# Designing an antibody Fv against a DUF3775 domain-containing protein

The target is a DUF3775 domain-containing protein: MVNMEISPDLVNAIIEHAHAFDVKEAETDPDSGSNPTDDGDLDVLQDTPGDLTGADLRAVIEALNVDQAAELVALMWIGRGEYDGQEWAHAVKRARERATGPTSRYLMGVPMLGDYLQDGLQAVLDAGVRDDA

The starting Fv, numbered sequentially along each chain: VH: EVQLQESGPSLVKPSQTLSLTCSVTGDSVTNAPWSWIRKFPGNKLEYMGYINQDGNTDYHPSLKSRISITRDTSKNQYYLQLNSVTTEDTATYYCARRKLDYWGQGTSVTVSS VL: DIVLTQSPATLSVTPGDSVSLSCRASQSIDSLLHWYQQKSHESPRLLIKYANQLHSGIPSRFSGSGSGTDFTLSINSVETEDFGMYFCQQSATDIYTFGGGTKLEIK

Modelled complex:
């Protein structure tokens, strides 16, 4: 049985953030070209709903250690069908080997990230991968 | 239903470049990783490499210096380019989804002067 | 490189016989071993994935077993449409490798 450094509870929290982020991306910011009537206040940049959705997801991903970050990438690859859940250890190894930039930047550029992470987590759990608990 | 079809020349001269096209229907070429495989005379199969959903590639070590796999998302195609071919590159070439559950019909390529 | 060695190279049988085909890996690949059938003038067809999981649409007379380095494809009661080449393939590395094949032929 293969172990997972990132806990399923943490992955589920990331999935929730990723689903919220995916919904924002899919809607296309409707007022990005129309400009809000309020000025781009510096406080607003940190508190706007769109910025907070992306900033929250980025912060959660950036809090991961190197092993957890590699595992999160492997979950996404499995969820999008690049690897199967039974290839967990191999996918994680490749994710570490191919890490050349911030994991948050890579993952946040993936359309449907939340769905892929959800499908990936389910696939590795079905394959018998367990957390270290 | 996902379907793949190879196209390209059946005869290539030594030292030239072999260029093949795989046309994918039934899904987007950006939704999965896609592979090239070849079968030599004598039924020996070789996995040549793949292109993933990000457009990143990985290649068989013996081919890295002369292989290129690319894609055109607007045409829903991906391509094999193999430079500096020799008679040892004579084979049937297949495109396939990376999980190798869907294959093209294969195209026979002969490298001969 | 992970080398897959298939044996026997040729297996001659009568329809109705049950047979086993061997694939041995040069190092452990856990259960990351897959089986394909290729008939003359056809593309390979996935039969078994992950050592023992029957692919959708494949007859139940096909089964797979093994893990680590020693793997077996079994065909219970060979039918006339089963004759052809059989290949194993590993997915433990990103650049897959194939076995040399076993030819299943009518006796």
């Amino acid at each position: 049985m293969v172990n997972m450094e990132i806990s399923p509870d943490l992955v589920n929290a990331i999935i929730e953030h990723a689903h919220a982020f995916d919904v924002k991306e899919a809607e296309t910011d409707p007022d990005s070209g129309s400009n809000p009537t309020d000025d781009g206040d510096l406080d607003v940049l940190q508190d706007t709903p769109g910025d907070l959705t992306g900033a929250d997801l980025r912060a959660v991903i950036e809090a991961l250690n190197v092993d957890q970050a590699a595992e999160l990438v492997a979950l996404m690859w499995i969820g999008r069908g690049e690897y199967d859940g039974q290839e967990w250890a191999h996918a994680v190894k490749r994710a570490r080997e191919r890490a050349t930039g911030p994991t948050s930047r890579y993952l946040m550029g993936v359309p449907m990230l939340g769905d892929y992470l959800q499908d990936g987590l389910q696939a590795v759990l079905d394959a018998g991968v367990r957390d270290d608990a | 239903e996902v379907q793949l079809q190879e196209s390209g020349p059946s005869l290539v001269k030594p030292s030239q470049t072999l260029s093949l096209t795989c046309s994918v229907t039934g899904d987007s070429v950006t939704n999965a990783p896609w592979s090239w495989i070849r079968k030599f005379p004598g039924n020996k199969l070789e996995y040549m490499g793949y292109i993933n959903q990000d457009g990143n590639t990985d290649y068989h070590p013996s081919l890295k210096s002369r292989i290129s796999i690319t894609r055109d998302t607007s045409k829903n195609q991906y391509y094999l380019q193999l430079n500096s071919v020799t008679t040892e590159d004579t084979a049937t070439y297949y495109c396939a989804r990376r999980k190798l559950d869907y294959w093209g019909q294969g195209t026979s390529v002969t490298v001969s002067s | 490189d992970i080398v897959l060695t298939q044996s026997p190279a040729t297996l001659s049988v009568t329809p109705g016989d049950s047979v086993s085909l061997s694939c041995r890996a040069s190092q452990s690949i856990d259960s990351l071993l897959h089986w394909y059938q290729q008939k003359s003038h056809e593309s390979p067809r996935l039969l078994i994935k992950y050592a023992n999981q029957l692919h959708s649409g494949i007859p139940s007379r096909f089964s797979g077993s093994g893990s680590g380095t020693d793997f077996t494809l079994s065909i219970n009661s060979v039918e006339t449409e089963d004759f052809g080449m059989y290949f194993c393939q590993q997915s433990a590395t990103d650049i897959y490798t194939f076995g040399g094949g076993t030819k299943l032929e009518i006796k």

All structures and binding effects described here are computed, not measured.

## The light-chain CDR3 and its neighbours

Problem: Trial 1 combines heavy-chain N52D with light-chain S91T and D94S. Heavy-chain Asn52 hydrogen-bonds to target Glu82, and light-chain Ser91 to target Glu87. Light-chain Asp94 hydrogen-bonds to target Tyr83 and His90 and forms salt bridges with target Arg94 and Arg98. How does the combination fare?

Solution: Predicted binding is weaker, so the start remains the running best. Light-chain Thr91 keeps its hydrogen bond, but Ser94 only grazes the target, and heavy-chain Asp52 puts a negative charge beside target Glu82. Heavy-chain Tyr50 and Asp58 also release target Arg98. Repulsion and lost salt bridges may both contribute.

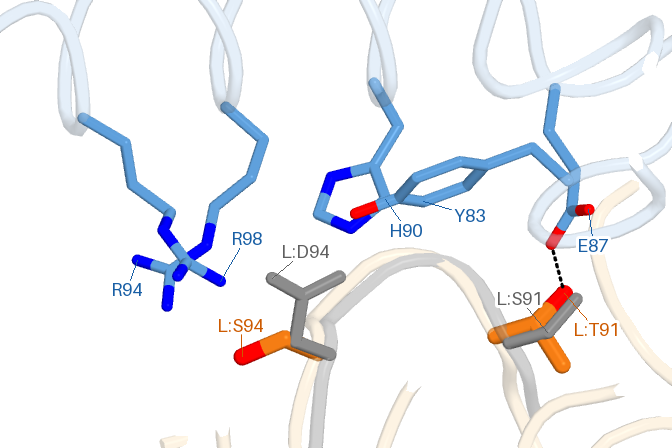
Light-chain D94S and S91T near target Tyr83, Glu87, His90, Arg94 and Arg98, with old side chains gray, new ones orange and target residues blue. Only one of the repeated predictions is pictured each time, with dashes for its possible hydrogen bonds; the description keeps to bonds found in a majority of the models.

Problem: Trial 2 makes light-chain T93D, replacing a threonine that only brushes target His90. What does an acid do here?

Solution: Predicted affinity is essentially unchanged, and the mutation is not kept. The aspartate makes the same marginal contact, apparently finding no partner for its charge.

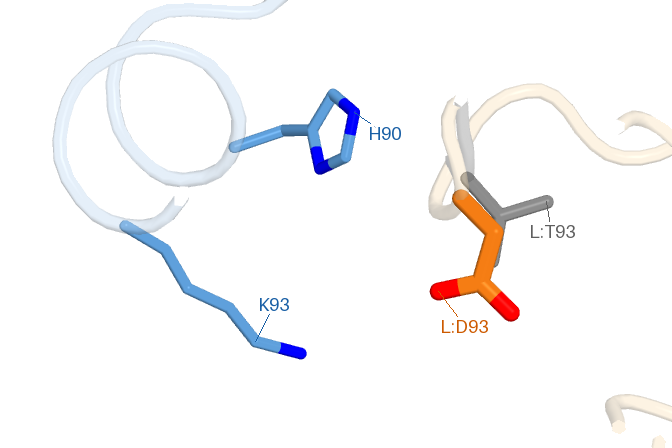
Light-chain T93D beside target His90 and Lys93.

## The heavy-chain loops facing target Arg80, Glu82 and Arg98

Problem: Trial 3 joins heavy-chain P33L and D54S with light-chain L32F. Heavy-chain Pro33 rests against target Glu82, while heavy-chain Asp54 pairs with target Arg80 and hydrogen-bonds to target Tyr106. Light-chain Leu32 skims target Gln86 and Glu87. What happens?

Solution: The variant comes out far behind in the prediction and is dropped. It has no reliably modelled position on the target, so its contacts are unknown. Removing a salt bridge or adding bulk could be responsible.

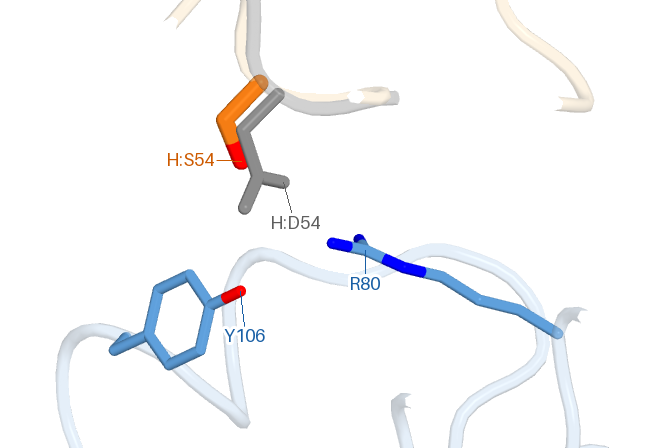
Heavy-chain D54S laid onto the earlier design's pose, with target Arg80 and Tyr106.

Problem: Trial 4 makes heavy-chain P33S and Q53Y plus light-chain S31N. Heavy-chain Pro33 touches target Glu82, heavy-chain Gln53 hydrogen-bonds to the backbone of target Arg80, and light-chain Ser31 has no consistent partner. Which way does the prediction move?

Solution: Predicted affinity falls sharply, and the start stays. No dependable binding arrangement emerges. Tyrosine may be unable to reproduce the glutamine's backbone bond, though the three effects cannot be separated.

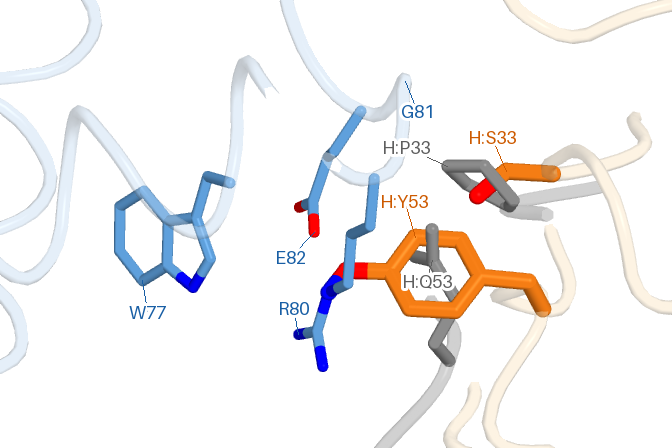
Heavy-chain Q53Y and P33S with target Trp77, Arg80, Gly81 and Glu82.

Problem: Trial 5 is heavy-chain D58G alone. The aspartate forms a salt bridge with target Arg98. How does glycine compare?

Solution: Predicted binding is much weaker, so the aspartate stays. The complex is too uncertain to inspect, but glycine removes the charge and may also loosen the backbone.

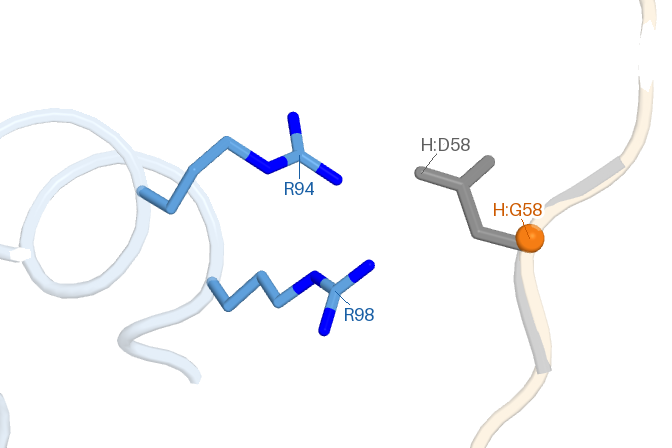
Heavy-chain D58G laid onto the earlier design's pose, with target Arg94 and Arg98.

Problem: Trial 6 makes heavy-chain Q53E, where glutamine lies against target Arg80 and bonds to its backbone. What follows from a similar shape with a negative charge?

Solution: Predicted affinity falls steeply, and the mutation is discarded. Without a trustworthy structure, the reason is an inference: glutamate cannot donate the amide's hydrogen bond, and nearby target Glu82 may repel it.

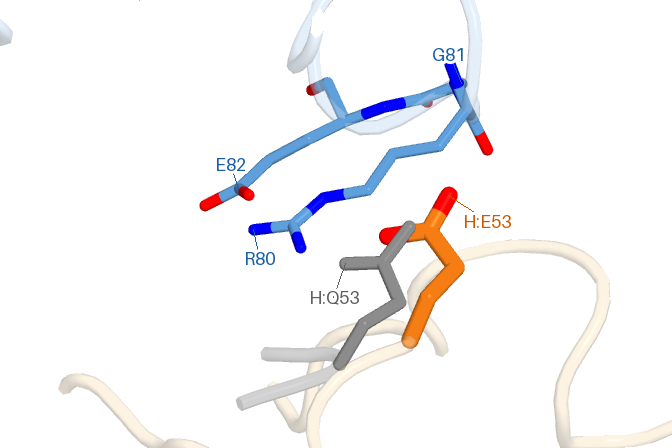
Heavy-chain Q53E near target Arg80, Gly81 and Glu82.

## The CDR2 loops of both chains

Problem: Trial 7 makes light-chain Y50L. The tyrosine lies across target Asp84, Gln86 and Glu87. How does leucine do in its place?

Solution: It comes out far behind the running best in the prediction and is not kept. The Fv's placement becomes uncertain. This polar loop plausibly prefers a broad ring with a hydroxyl to a branched hydrocarbon.

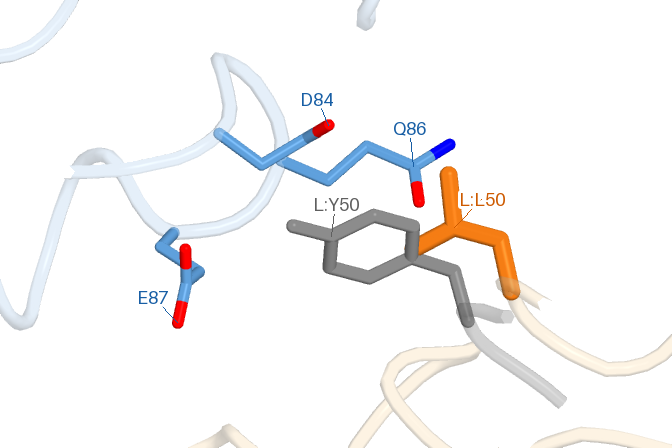
Light-chain Y50L with target Asp84, Gln86 and Glu87.

Problem: Trial 8 makes heavy-chain D58L, replacing the aspartate paired with target Arg98. What does a hydrophobic side chain of similar size do?

Solution: Predicted binding is weaker, leaving the start in place. Leucine finds no lasting contact, and heavy-chain Tyr50 and light-chain Asp94 also lose their bonds to target Arg98. Together with the glycine result, this suggests that the position needs its charge.

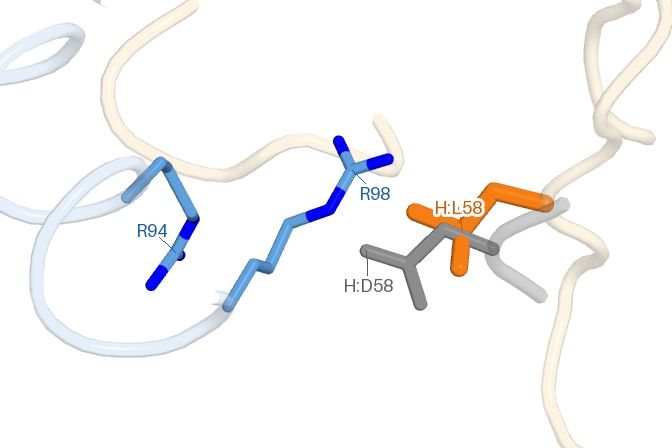
Heavy-chain D58L beside target Arg94 and Arg98.

Problem: Trial 9 pairs heavy-chain N56W with light-chain T93N. Heavy-chain Asn56 has no stable contact, and light-chain Thr93 grazes target His90. What comes of changing these peripheral positions?

Solution: Predicted affinity rises, and this becomes the running best. Heavy-chain Trp56 settles against target Arg98, light-chain Asn93 remains marginal, and light-chain Tyr50 gains a hydrogen bond to target Asp84. An aromatic face suits arginine's flat, charged group, which may explain the gain, although neither mutation is tested alone.

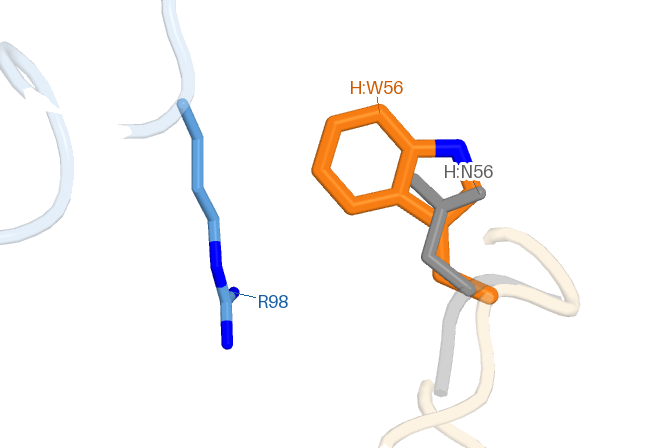
Heavy-chain N56W with target Arg98.

Problem: Trial 10 adds heavy-chain D58E to that design, lengthening the acid that pairs with target Arg98. Does one more carbon matter?

Solution: Predicted binding is stronger, and the mutation carries forward. The glutamate forms its salt bridge with target Arg94 instead. Unlike glycine or leucine it preserves the charge, and its reach probably allows a better pairing.

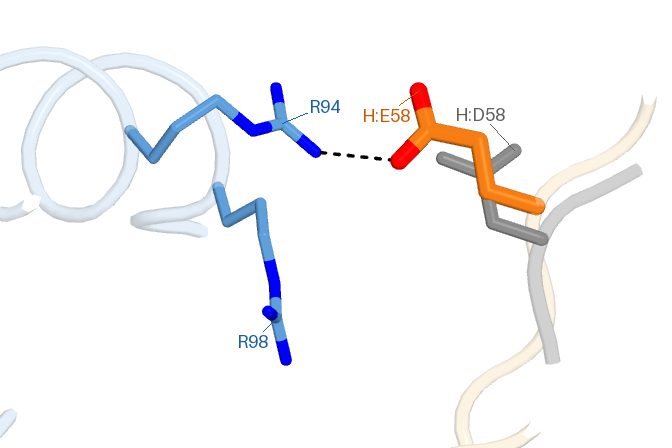
Heavy-chain D58E near target Arg94 and Arg98.

## Around target Glu82

Problem: Trial 11 makes heavy-chain N52D by itself. The asparagine touches target Glu82 and hydrogen-bonds to it. How does the matching acid fare?

Solution: It comes out behind in the prediction and is set aside. Heavy-chain Asp52 and Asp54 both gain salt bridges to target Arg98, but both sit close to the negative target Glu82. That repulsion and the lost hydrogen bond seem to outweigh the gains.

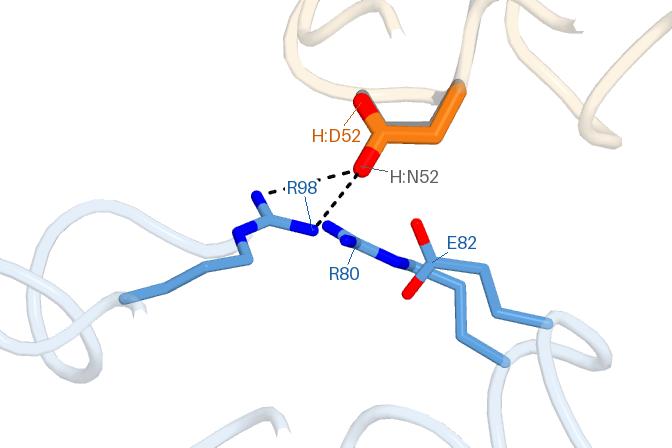
Heavy-chain N52D with target Arg80, Glu82 and Arg98.

Problem: Trial 12 combines heavy-chain P33G and N52D with light-chain A92S. Heavy-chain Pro33 and Asn52 both contact target Glu82, and light-chain Ala92 makes a backbone hydrogen bond to target His90. What is the joint effect?

Solution: The variant comes out ahead in the prediction and becomes the running best. Heavy-chain Asp52 again pairs with target Arg98 while sitting near target Glu82. Heavy-chain Gly33 hardly reaches that glutamate, which gains side-chain and backbone hydrogen bonds with heavy-chain Gln53. Light-chain Ser92 keeps the backbone bond.

Since N52D alone is unfavorable, one or both companion mutations must matter. Glycine may leave room for target Glu82 to find better partners, but no variant isolates that effect.

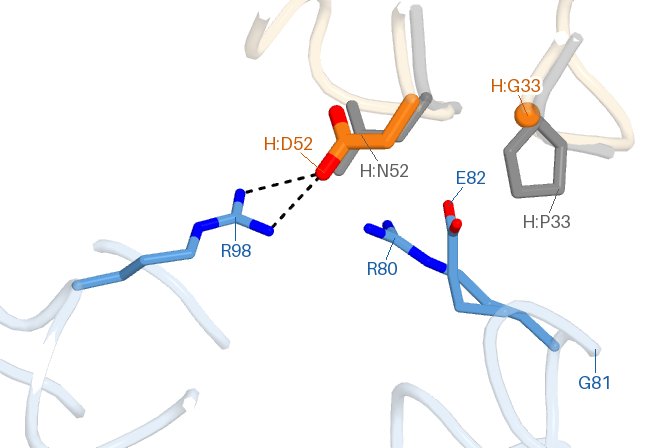
Heavy-chain N52D and P33G with target Arg80, Gly81, Glu82 and Arg98.

Problem: Trial 13 makes heavy-chain G33W and D52E with light-chain D94E. Heavy-chain Gly33 skims target Glu82, heavy-chain Asp52 pairs with target Arg98, and light-chain Asp94 bonds to target Tyr83, His90 and Arg94. What do larger side chains do?

Solution: Predicted affinity falls a long way, and none is kept. Heavy-chain Trp33 meets target Trp77, Glu82 and Tyr83, and both glutamates form salt bridges. However, heavy-chain Gln53 loses its hydrogen bonds to target Glu82 and the Arg80 backbone, bonding to that arginine differently. The added bulk may disturb a precise fit, though the contacts only partly explain so large a drop.

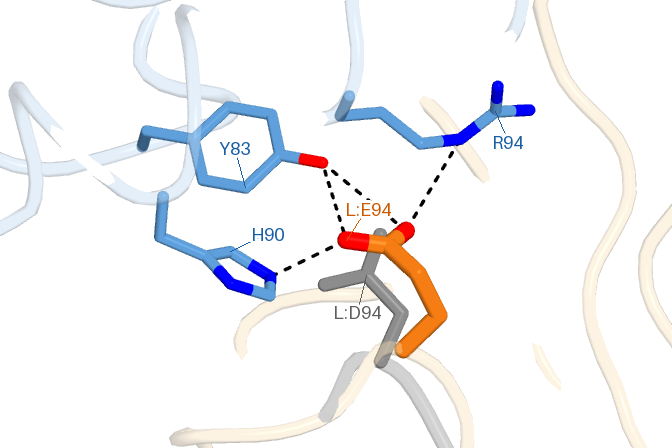
Light-chain D94E with target Tyr83, His90 and Arg94.

## From target Asp84 to His90

Problem: Trial 14 makes heavy-chain Q53N with light-chain Y50L and S91T. Heavy-chain Gln53 bonds to target Arg80 and Glu82. Light-chain Tyr50 now hydrogen-bonds to target Asp84 and Glu87, while light-chain Ser91 only brushes target Glu87 and His90. Where does this variant land?

Solution: Predicted binding is far weaker, and the running best holds. Heavy-chain Asn53 and light-chain Leu50 keep their packing but lose their hydrogen bonds. Heavy-chain Arg98 and Lys99 also lose salt bridges to target Glu82 and Asp84, respectively. A new backbone bond between light-chain Thr91 and target His90 apparently cannot offset these losses.

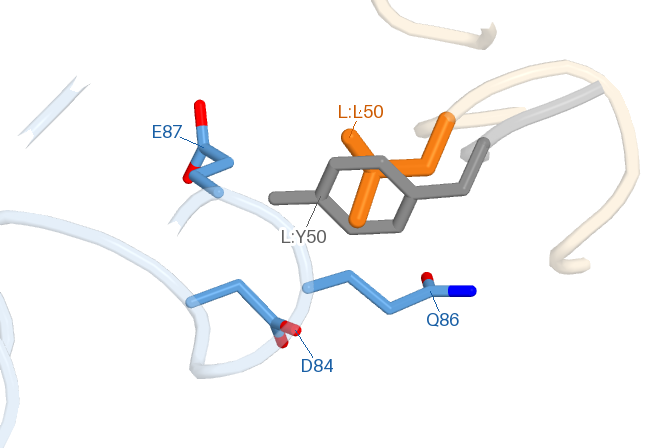
Light-chain Y50L beside target Asp84, Gln86 and Glu87.

Problem: Trial 15 makes light-chain N93Q, where asparagine lightly touches target His90. Does a longer amide change anything?

Solution: The two designs come out about level in the prediction, so asparagine stays. Glutamine makes the same glancing contact, again suggesting that this position contributes little.

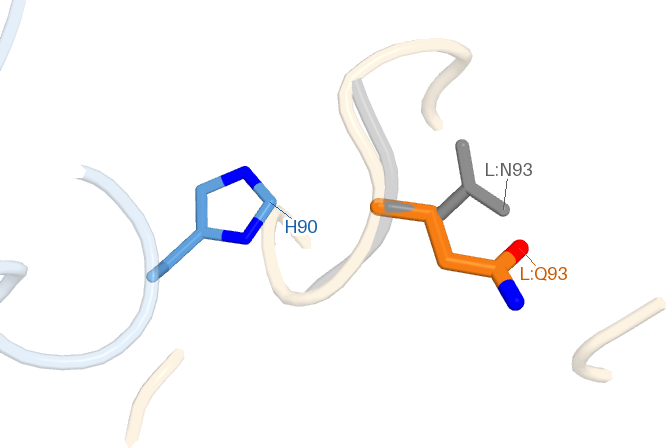
Light-chain N93Q with target His90.

Problem: Trial 16 combines heavy-chain W56L and R98L with light-chain Y50F. Heavy-chain Trp56 lies against target Arg98. The heavy chain's own Arg98 pairs with target Glu82 and hydrogen-bonds to target Tyr83, and light-chain Tyr50 bonds to target Asp84 and Glu87. How do nonpolar replacements fare?

Solution: Predicted affinity falls sharply, and the mutations are dropped. Heavy-chain Leu56 and light-chain Phe50 preserve packing, but the tyrosine's hydrogen bonds vanish and heavy-chain Leu98 scarcely reaches target Glu82. Heavy-chain Asp54 and Lys99 lose salt bridges too. Lost polar pairing is the likely cause, though no single mutation can be blamed.

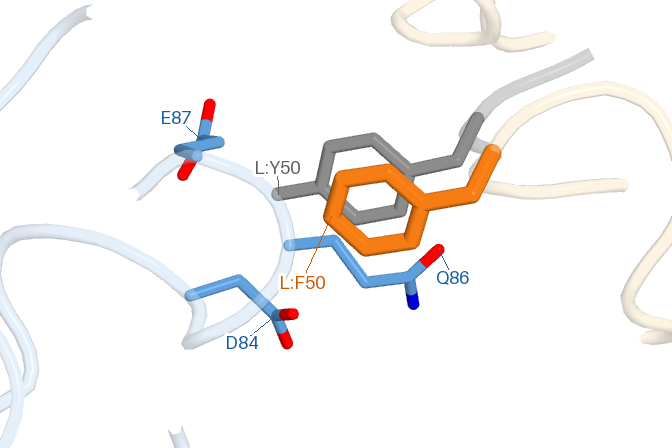
Light-chain Y50F with target Asp84, Gln86 and Glu87.

## The whole interface

The overall best is the trial 12 design, with much stronger predicted binding than the start and a confidently modelled interface. It carries heavy-chain P33G, N52D, N56W and D58E, plus light-chain A92S and T93N.

Its sequence: VH: EVQLQESGPSLVKPSQTLSLTCSVTGDSVTNAGWSWIRKFPGNKLEYMGYIDQDGWTEYHPSLKSRISITRDTSKNQYYLQLNSVTTEDTATYYCARRKLDYWGQGTSVTVSS VL: DIVLTQSPATLSVTPGDSVSLSCRASQSIDSLLHWYQQKSHESPRLLIKYANQLHSGIPSRFSGSGSGTDFTLSINSVETEDFGMYFCQQSSNDIYTFGGGTKLEIK

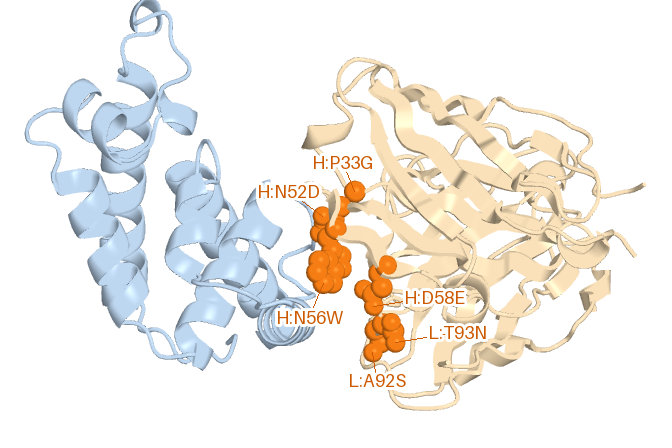
The final complex, with the target pale blue, the binder pale orange and side chains that differ from the start as orange spheres.

The predictions favor acids facing the target's arginines. Heavy-chain Asp54 pairs with target Arg80 and Arg98, while heavy-chain Glu58 and light-chain Asp94 pair with target Arg94. The evidence is clearest at heavy-chain 58, where glutamate is preferred to aspartate and both uncharged replacements do worse. Heavy-chain Trp56 adds an aromatic face against target Arg98.

Along the target's acidic stretch from Glu82 to Glu87, the predictions favor positive charges and hydrogen-bond donors: heavy-chain Arg98, Lys99 and Gln53, and light-chain Tyr50. Heavy-chain Asp52 is favored only in the company of heavy-chain Gly33 and light-chain Ser92. Light-chain 93 tolerates several polar residues.

The predictions argue against an acid at heavy-chain 53, against nonpolar replacements for the polar anchors and, less directly, against bulk at heavy-chain 33. On this highly charged surface, extra packing does not appear to repay lost hydrogen bonds and salt bridges.